Side-chain variants of an antibody Fv against a bacterial DUF427 protein

The target is a DUF427 domain-containing protein from bacteria.

Target sequence: MSKPRLQPGPDHPITITPTGGRVTVTAGGTVVADTANALTLQEASYPPVQYIPLADVDRSLLTRSDKQTYCPYKGDAGYYSLPGAADAVWEYTDPYDAVAGIRGHVAFYPDKVELRIADRTAAG

Starting Fv, numbered sequentially along each chain: VH: QVQLVQSGAEVKKPGASVKVSCKASGYRSTSYIINWMRQAPGQGLEWMGWIKRYNGNTKYADKFQGRVTFTLDTSISTAYMELSRLRSDDTAVYYCARLYVGPDYWLMYWGQGTLVTVSS VL: DVVMTQSPLSLPVTLGQPASISCRSSQSVTIGDVSKHLHWYLQKPGQSPQLLIYKGSNRASGVPDRFSGSGSGTDFTLKISRVEAEDVGVYYCMQDLHLPYTFGQGTKLEIK

Here is the predicted structure of the unmutated complex.
């Protein structure tokens, strides 16, 4: 059976833009990720999500999970666990074309990690 | 765990303003939206609007446009709702609620509510 | 504004029996028959509202599996397979597709 598939549009916009600042992720005081190359995914009226290049994540802290979920706009998501935090990390490994930019990036549940975006001090 | 703690009950006269605070404690996150709702005594819930933490953008329900302002003080993890030119029918419990959405869950944390009474 | 109409407004139920609450919207709150912008909240006596069901059918964290949501478009249903004493309170449906976001009037569930 095929999963329902939707395109982003005026009723459900999705944008992906460079975050533009340094993003760090820690768990229990341990640095999990540190990147200048994060992407901000903004979806509908939802809070933005930081997508971090998997290459900028300490892979030694990740344990693969059998968990999968599905988004009709983004595709199938797979998961990783962190020490002490089951299924704290998700990845759309084969994202649909409308969100292709998040390929190779992961995102983190905000109640399972500490995620900080460095403040930008700029004229614009 | 994340908790939202709102400021205490207030009694105001018609024509005054009220400013309700909503402080996140425990866990800190930089990516969230604060929704504001109210509930008149014995009545249902009414959405007032939201403010996005990361860019400060606001949306106000048309009913409150021009009377309500949402602001943030990110240095103390606190959101504010200010309602001006109060009327007796603004008497209600005011709630803040923080939303985070993941692929398989929807985290919604509500403050405890702030009773605002408007009486002469 | 999208009007959310709940039925019934008062729902007395015997412990252990099923309960069903209907929510009808004046406009569709579903995109492409699958993206459902309809959520259910429970406000227990003396408490803040808490999320029960999101996006039509998904249980929020910690919500027992006796609660289920269904529906699409303009017609949605919340079901409780076996009502327990802690289920007492006011149930609200809410849509967040069309601005302003709107709630139903509430359904007060009481134990007979």
């Amino acid at each position: 059976m095929s999963k329902p598939r939707l395109q982003p549009g005026p009723d459900h916009p999705i944008t992906i833009t460079p975050t533009g600042g340094r993003v760090t992720v820690t768990a229990g005081g341990t640095v999990v990720a540190d990147t200048a190359n994060a992407l901000t995914l903004q979806e509908a009226s939802y809070p933005p999500v930081q997508y971090i290049p998997l290459a900028d994540v300490d892979r030694s802290l990740l344990t693969r999970s059998d968990k999968q979920t599905y988004c009709p706009y983004k595709g199938d998501a797979g998961y990783y666990s962190l020490p002490g935090a089951a299924d704290a990390v998700w990845e759309y490994t084969d994202p649909y074309d409308a969100v292709a930019g998040i390929r190779g990036h992961v995102a983190f549940y905000p109640d399972k990690v500490e995620l900080r975006i460095a403040d930008r001090t700029a004229a614009g | 765990q994340v908790q939202l703690v709102q400021s205490g009950a207030e009694v105001k006269k018609p024509g005054a303003s009220v400013k309700v605070s909503c402080k996140a404690s425990g866990y800190r996150s930089t990516s969230y939206i604060i929704n504001w709702m109210r509930q008149a005594p014995g009545q249902g819930l009414e959405w007032m609007g939201w403010i996005k933490r990361y860019n400060g953008n606001t949306k106000y329900a048309d009913k409150f446009q021009g009377r309500v302002t949402f602001t943030l003080d990110t240095s103390i993890s606190t959101a504010y709702m200010e309602l001006s030119r109060l009327r007796s029918d603004d008497t209600a419990v005011y709630y803040c609620a923080r939303l985070y959405v993941g692929p398989d869950y929807w985290l919604m944390y509500w403050g405890q509510g702030t009773l605002v009474t408007v009486s002469s | 504004d999208v009007v959310m109409t709940q039925s019934p407004l008062s729902l007395p139920v015997t412990l252990g029996q099923p309960a069903s609450i209907s929510c009808r919207s004046s406009q569709s709150v579903t995109i492409g028959d699958v993206s459902k912008h309809l959520h259910w909240y429970l406000q227990k006596p003396g408490q803040s509202p808490q999320l029960l069901i999101y996006k039509g059918s998904n249980r929020a964290s910690g919500v027992p599996d006796r609660f289920s949501g269904s529906g699409s478009g303009t017609d949605f249903t919340l079901k409780i397979s076996r009502v327990e004493a802690e289920d007492v309170g006011v149930y609200y449906c809410m849509q967040d597709l069309h601005l302003p976001y709107t709630f139903g009037q509430g359904t007060k569930l009481e134990i007979k």

Every structure and effect described here comes from a prediction model's assessment of the interface, and none has been measured in a laboratory.

The first variant carries heavy-chain Y32->F in CDR-H1, where the tyrosine only grazes target P47. It ranks about level with the starting Fv, which remains the parent, the design on which the next mutation is made. Phenylalanine grazes the same proline, so the hydroxyl probably contributes little.

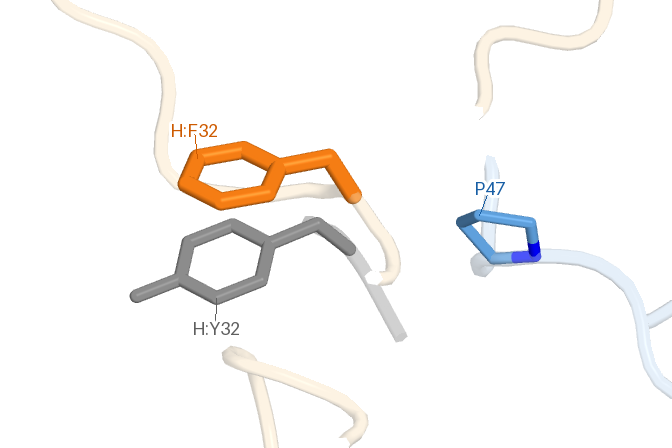
Heavy-chain Y32->F beside target P47, with the old side chain in gray, the new one in orange and the target in blue. Each close-up shows one of several predicted models, with close polar atoms joined by dashes; the discussion ignores those that don't recur across predictions.

Heavy-chain Y54->R replaces a CDR-H2 tyrosine that rests against target P48. Predicted affinity falls, and the tyrosine is kept. The variant cannot be placed reliably on the target, so the arginine's contacts are unknown. An aromatic face pairs well with a proline ring, and a flexible, charged side chain is plausibly a poor substitute.

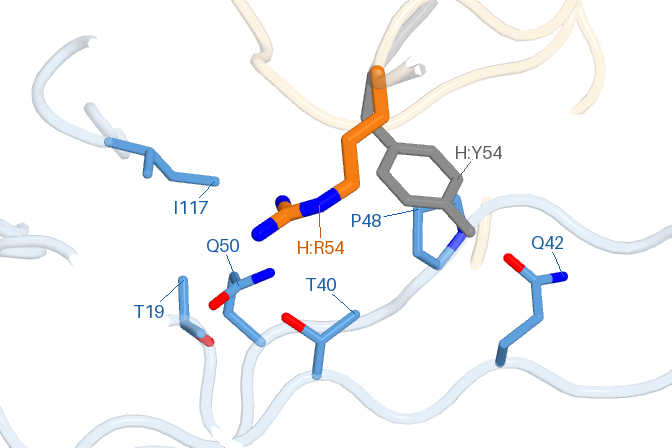
Heavy-chain Y54->R laid onto the parent's pose, with target T40, Q42, P48 and I117.

Heavy-chain Y32->W puts a larger ring at the position that grazes target P47. The ranking is essentially unchanged, and the parent stays. Tryptophan does lie against both P47 and P48 of the target, but the added contact brings no evident benefit. With three aromatic residues faring alike, this position appears tolerant of ring size.

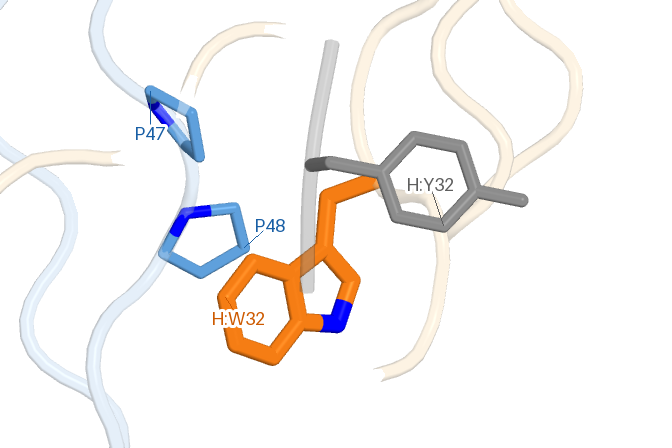
Heavy-chain Y32->W with target P47 and P48.

The next variant combines heavy-chain Y105->L / light-chain I31->W. In the parent, the CDR-H3 tyrosine lies against target Y109 and hydrogen-bonds to target D111, while the CDR-L1 isoleucine contacts target D11. The pair ranks far worse, and neither mutation is carried forward. The predicted complex is too uncertain to show new contacts. Leucine gives up a ring and a hydroxyl, and tryptophan may be too bulky for the isoleucine's place, but this variant cannot separate the two effects.

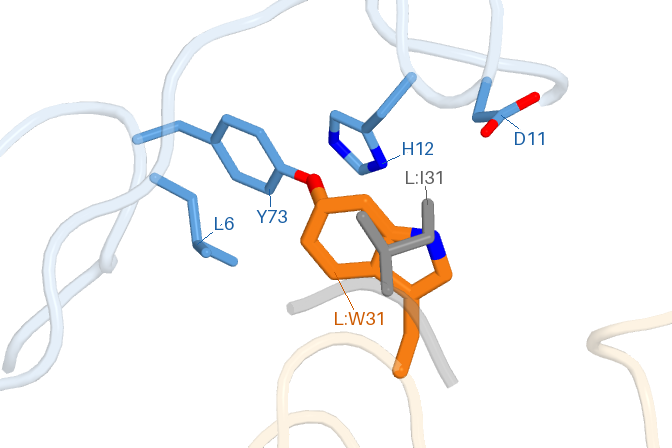
Light-chain I31->W with target L6, D11, H12 and Y73.

In heavy-chain S31->H / light-chain L97->Q, the original CDR-H1 serine touches target P48, and the CDR-L3 leucine has no consistent partner on the target. Predicted affinity holds about steady, so the parent is retained. Histidine still touches P48 and glutamine remains unengaged, which suggests that the interface is little disturbed.

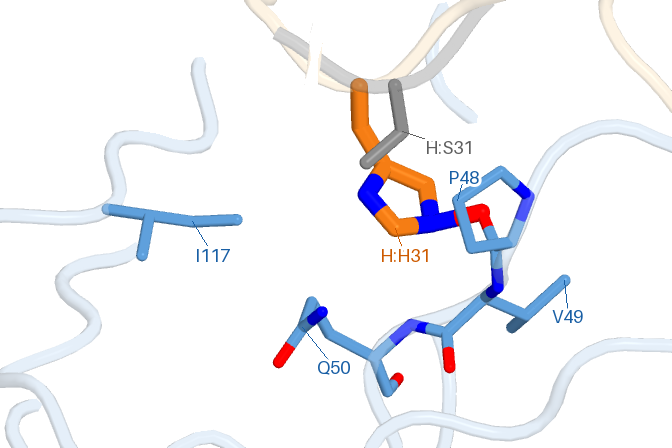
Heavy-chain S31->H with target P48, V49, Q50 and I117.

Heavy-chain T30->S removes a methyl group from a CDR-H1 residue in marginal contact with target I117. The variant ranks alongside the parent and is not adopted. Serine makes no lasting contact with the target, so the threonine's light touch is probably dispensable.

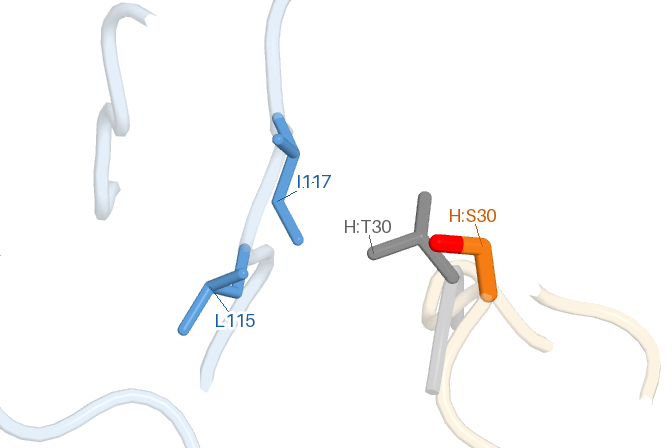
Heavy-chain T30->S with target L115 and I117.

Heavy-chain Y105->S, made alone, removes the ring that meets target Y109 and the hydroxyl of a residue that hydrogen-bonds to target D111. It is expected to leave affinity about the same, and the parent keeps its tyrosine. Serine merely brushes Y109 and loses the hydrogen bond, so these attractive-looking contacts seem to matter little. This shifts suspicion for the earlier double variant's large drop toward light-chain I31->W, although a penalty specific to leucine at heavy-chain position 105 is not excluded.

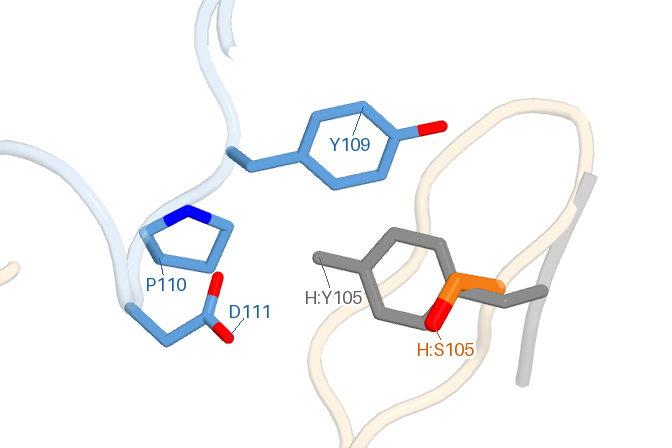
Heavy-chain Y105->S with target Y109, P110 and D111.

Light-chain V34->L lengthens a CDR-L1 side chain that nestles against target P4 and L6. The mutation is expected to reduce affinity, and valine stays. No dependable binding geometry emerges for the variant. Because both residues are hydrophobic, shape is the likelier cause: the compact, beta-branched valine may fit a patch that cannot accommodate leucine's longer reach.

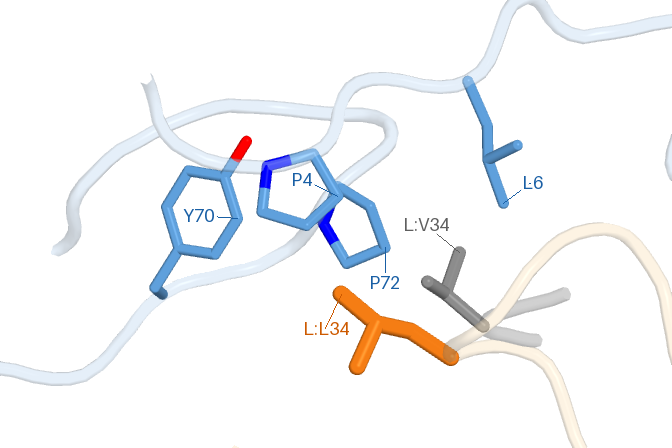
Light-chain V34->L with target P4, L6, Y70 and P72.

Heavy-chain Y27->K introduces a positive charge into CDR-H1, where the tyrosine just reaches target E114. The ranking hardly moves, and the parent is unchanged. Lysine makes fuller contact with E114, and elsewhere heavy-chain Y109 gains a hydrogen bond to target D111. No salt bridge appears between the lysine and the glutamate, and the cost of shedding water may offset what these polar contacts offer.

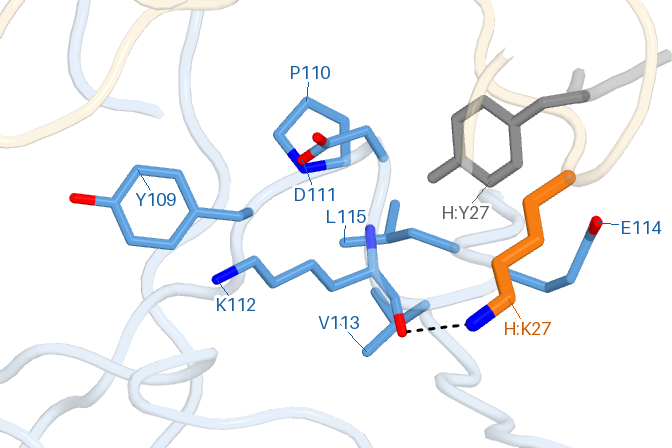
Heavy-chain Y27->K with the target stretch from Y109 to L115, including D111 and E114.

Heavy-chain Y27->E / Y100->V replaces that same CDR-H1 tyrosine near target E114, together with a CDR-H3 tyrosine that sits against target P110. Predicted affinity rises, and the double variant becomes the parent. The glutamate has no stable target contact at this stage, while valine preserves the contact with P110. A smaller hydrophobic group may let CDR-H3 settle more easily against the proline, but the contacts do not explain the gain, and neither mutation can be credited alone.

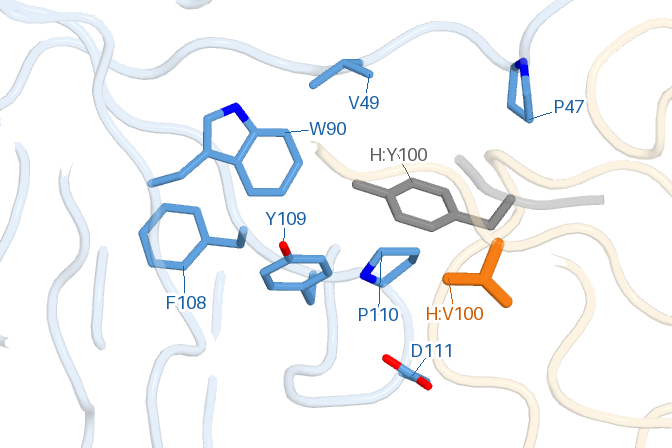
Heavy-chain Y100->V with target P47, W90, Y109, P110 and D111.

Heavy-chain N55->H alters a CDR-H2 asparagine that makes no persistent contact with the target. This variant ranks far worse than the new parent and is set aside. Its position on the target is uncertain, and direct contacts offer no explanation. Asparagine often supports tight turns through backbone angles that most residues adopt less readily, so a change in loop shape is one possibility.

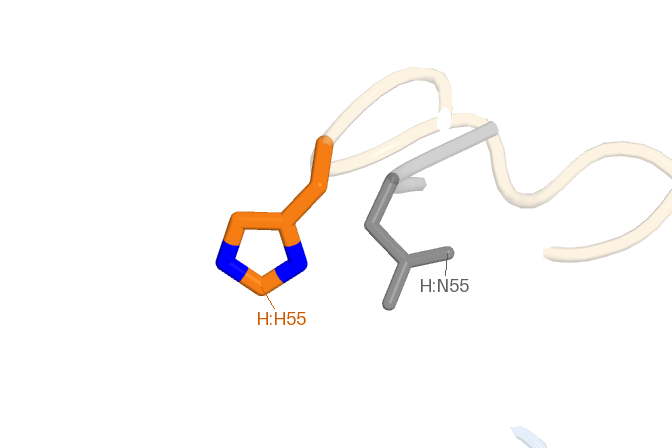
Heavy-chain N55->H, with no target residue near enough to be drawn.

Heavy-chain L99->T places a smaller, more polar residue near the base of CDR-H3, where leucine contacts target P47. There is little change in predicted affinity, and leucine is retained. Threonine no longer holds the contact with P47, and heavy-chain I33 also loses its packing against target Y46. Other residues around this part of the target may compensate for both losses.

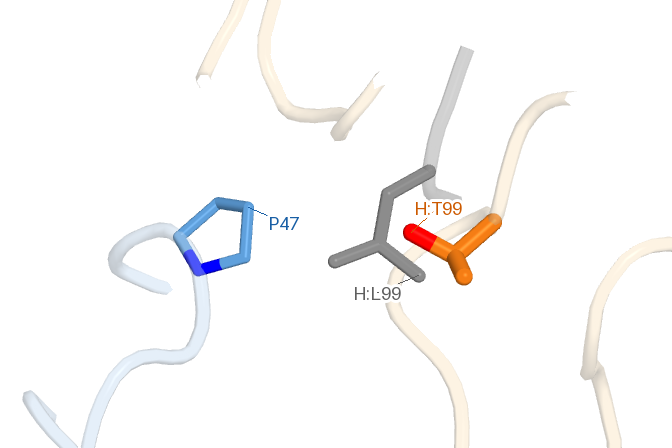
Heavy-chain L99->T with target P47.

Light-chain S35->D adds a carboxylate to CDR-L1. The serine touches target Y73 in the starting Fv but has no regular contact in the current parent. Predicted affinity rises sharply, and the mutation is carried forward. Aspartate hydrogen-bonds to target H12 and Y73 and lies against that tyrosine, while light-chain K55 in CDR-L2 gains a hydrogen bond to target Y46. A carboxylate can accept bonds from a histidine and a tyrosine at once, so it probably anchors the loop where serine is too short to engage both.

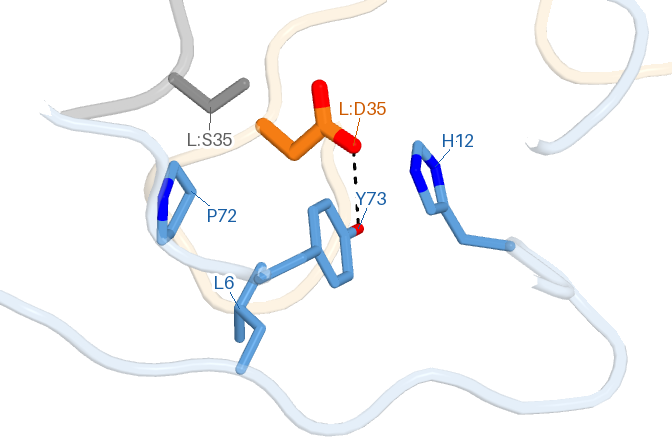
Light-chain S35->D with target L6, H12, P72 and Y73.

Heavy-chain I33->M exchanges a branched CDR-H1 side chain, in contact with target Y46 and P47, for a longer and more flexible one. The variant ranks better and replaces the parent. Methionine keeps the same partners, and the differences lie elsewhere. The backbone of heavy-chain E27 gains a hydrogen bond to target R116, heavy-chain R28 forms a salt bridge with target E114, and heavy-chain K52 meets target S45. In exchange, heavy-chain S29 and V101 lose their contacts with target P110 and P47, respectively, and heavy-chain R98 loses a salt bridge to target D111. The pliable methionine may allow the heavy-chain loops to seat more favorably as a group.

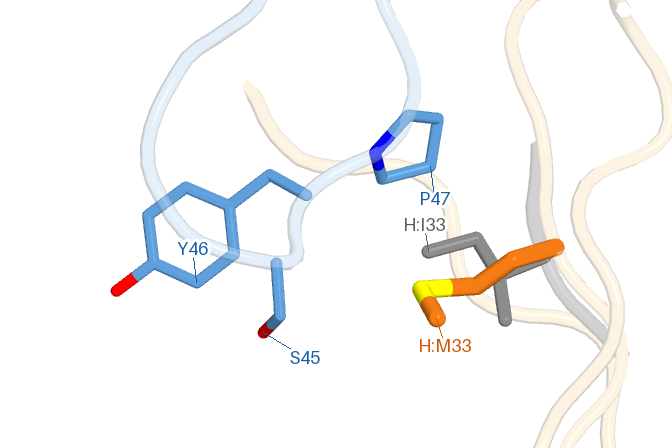
Heavy-chain I33->M with target S45, Y46 and P47.

The best design overall carries heavy-chain Y27->E / I33->M / Y100->V and light-chain S35->D. It ranks far better than the starting Fv, and its interface is predicted with confidence.

Final Fv: VH: QVQLVQSGAEVKKPGASVKVSCKASGERSTSYMINWMRQAPGQGLEWMGWIKRYNGNTKYADKFQGRVTFTLDTSISTAYMELSRLRSDDTAVYYCARLVVGPDYWLMYWGQGTLVTVSS VL: DVVMTQSPLSLPVTLGQPASISCRSSQSVTIGDVDKHLHWYLQKPGQSPQLLIYKGSNRASGVPDRFSGSGSGTDFTLKISRVEAEDVGVYYCMQDLHLPYTFGQGTKLEIK

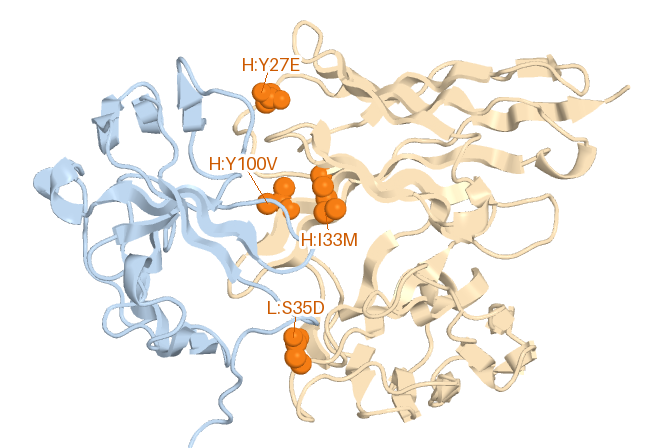
The whole final complex, with the target in pale blue, the Fv in pale orange and the side chains that differ from the start as orange spheres.

Against this target, the predictions favor a binder that covers the loop from S45 to P48 with aromatic and flexible nonpolar side chains. Heavy-chain M33, W50, Y54, V101 and W106 supply that cover, with methionine preferred to isoleucine at position 33 and tyrosine to arginine at position 54. Heavy-chain S31 and K52 and light-chain K55 and Y101 add hydrogen bonds to the same loop. The clearest single preference is for aspartate at light-chain position 35, facing target H12 and Y73, next to a compact valine at light-chain position 34 for target P4, L6 and P72. Heavy-chain V100 meets target P110, and heavy-chain R28 and D104 pair with the opposite charges of target E114 and K67, although none of these three is tested alone.

The predictions argue against leucine at light-chain position 34, arginine at heavy-chain position 54, histidine at heavy-chain position 55, and the combination heavy-chain Y105->L / light-chain I31->W. They show little to gain from the substitutions tried at heavy-chain positions 30, 31, 32, 99 and 105, where adding or losing a contact need not change the ranking. They favor side chains that match the target's local shape and hydrogen-bonding groups over those that simply touch more of it.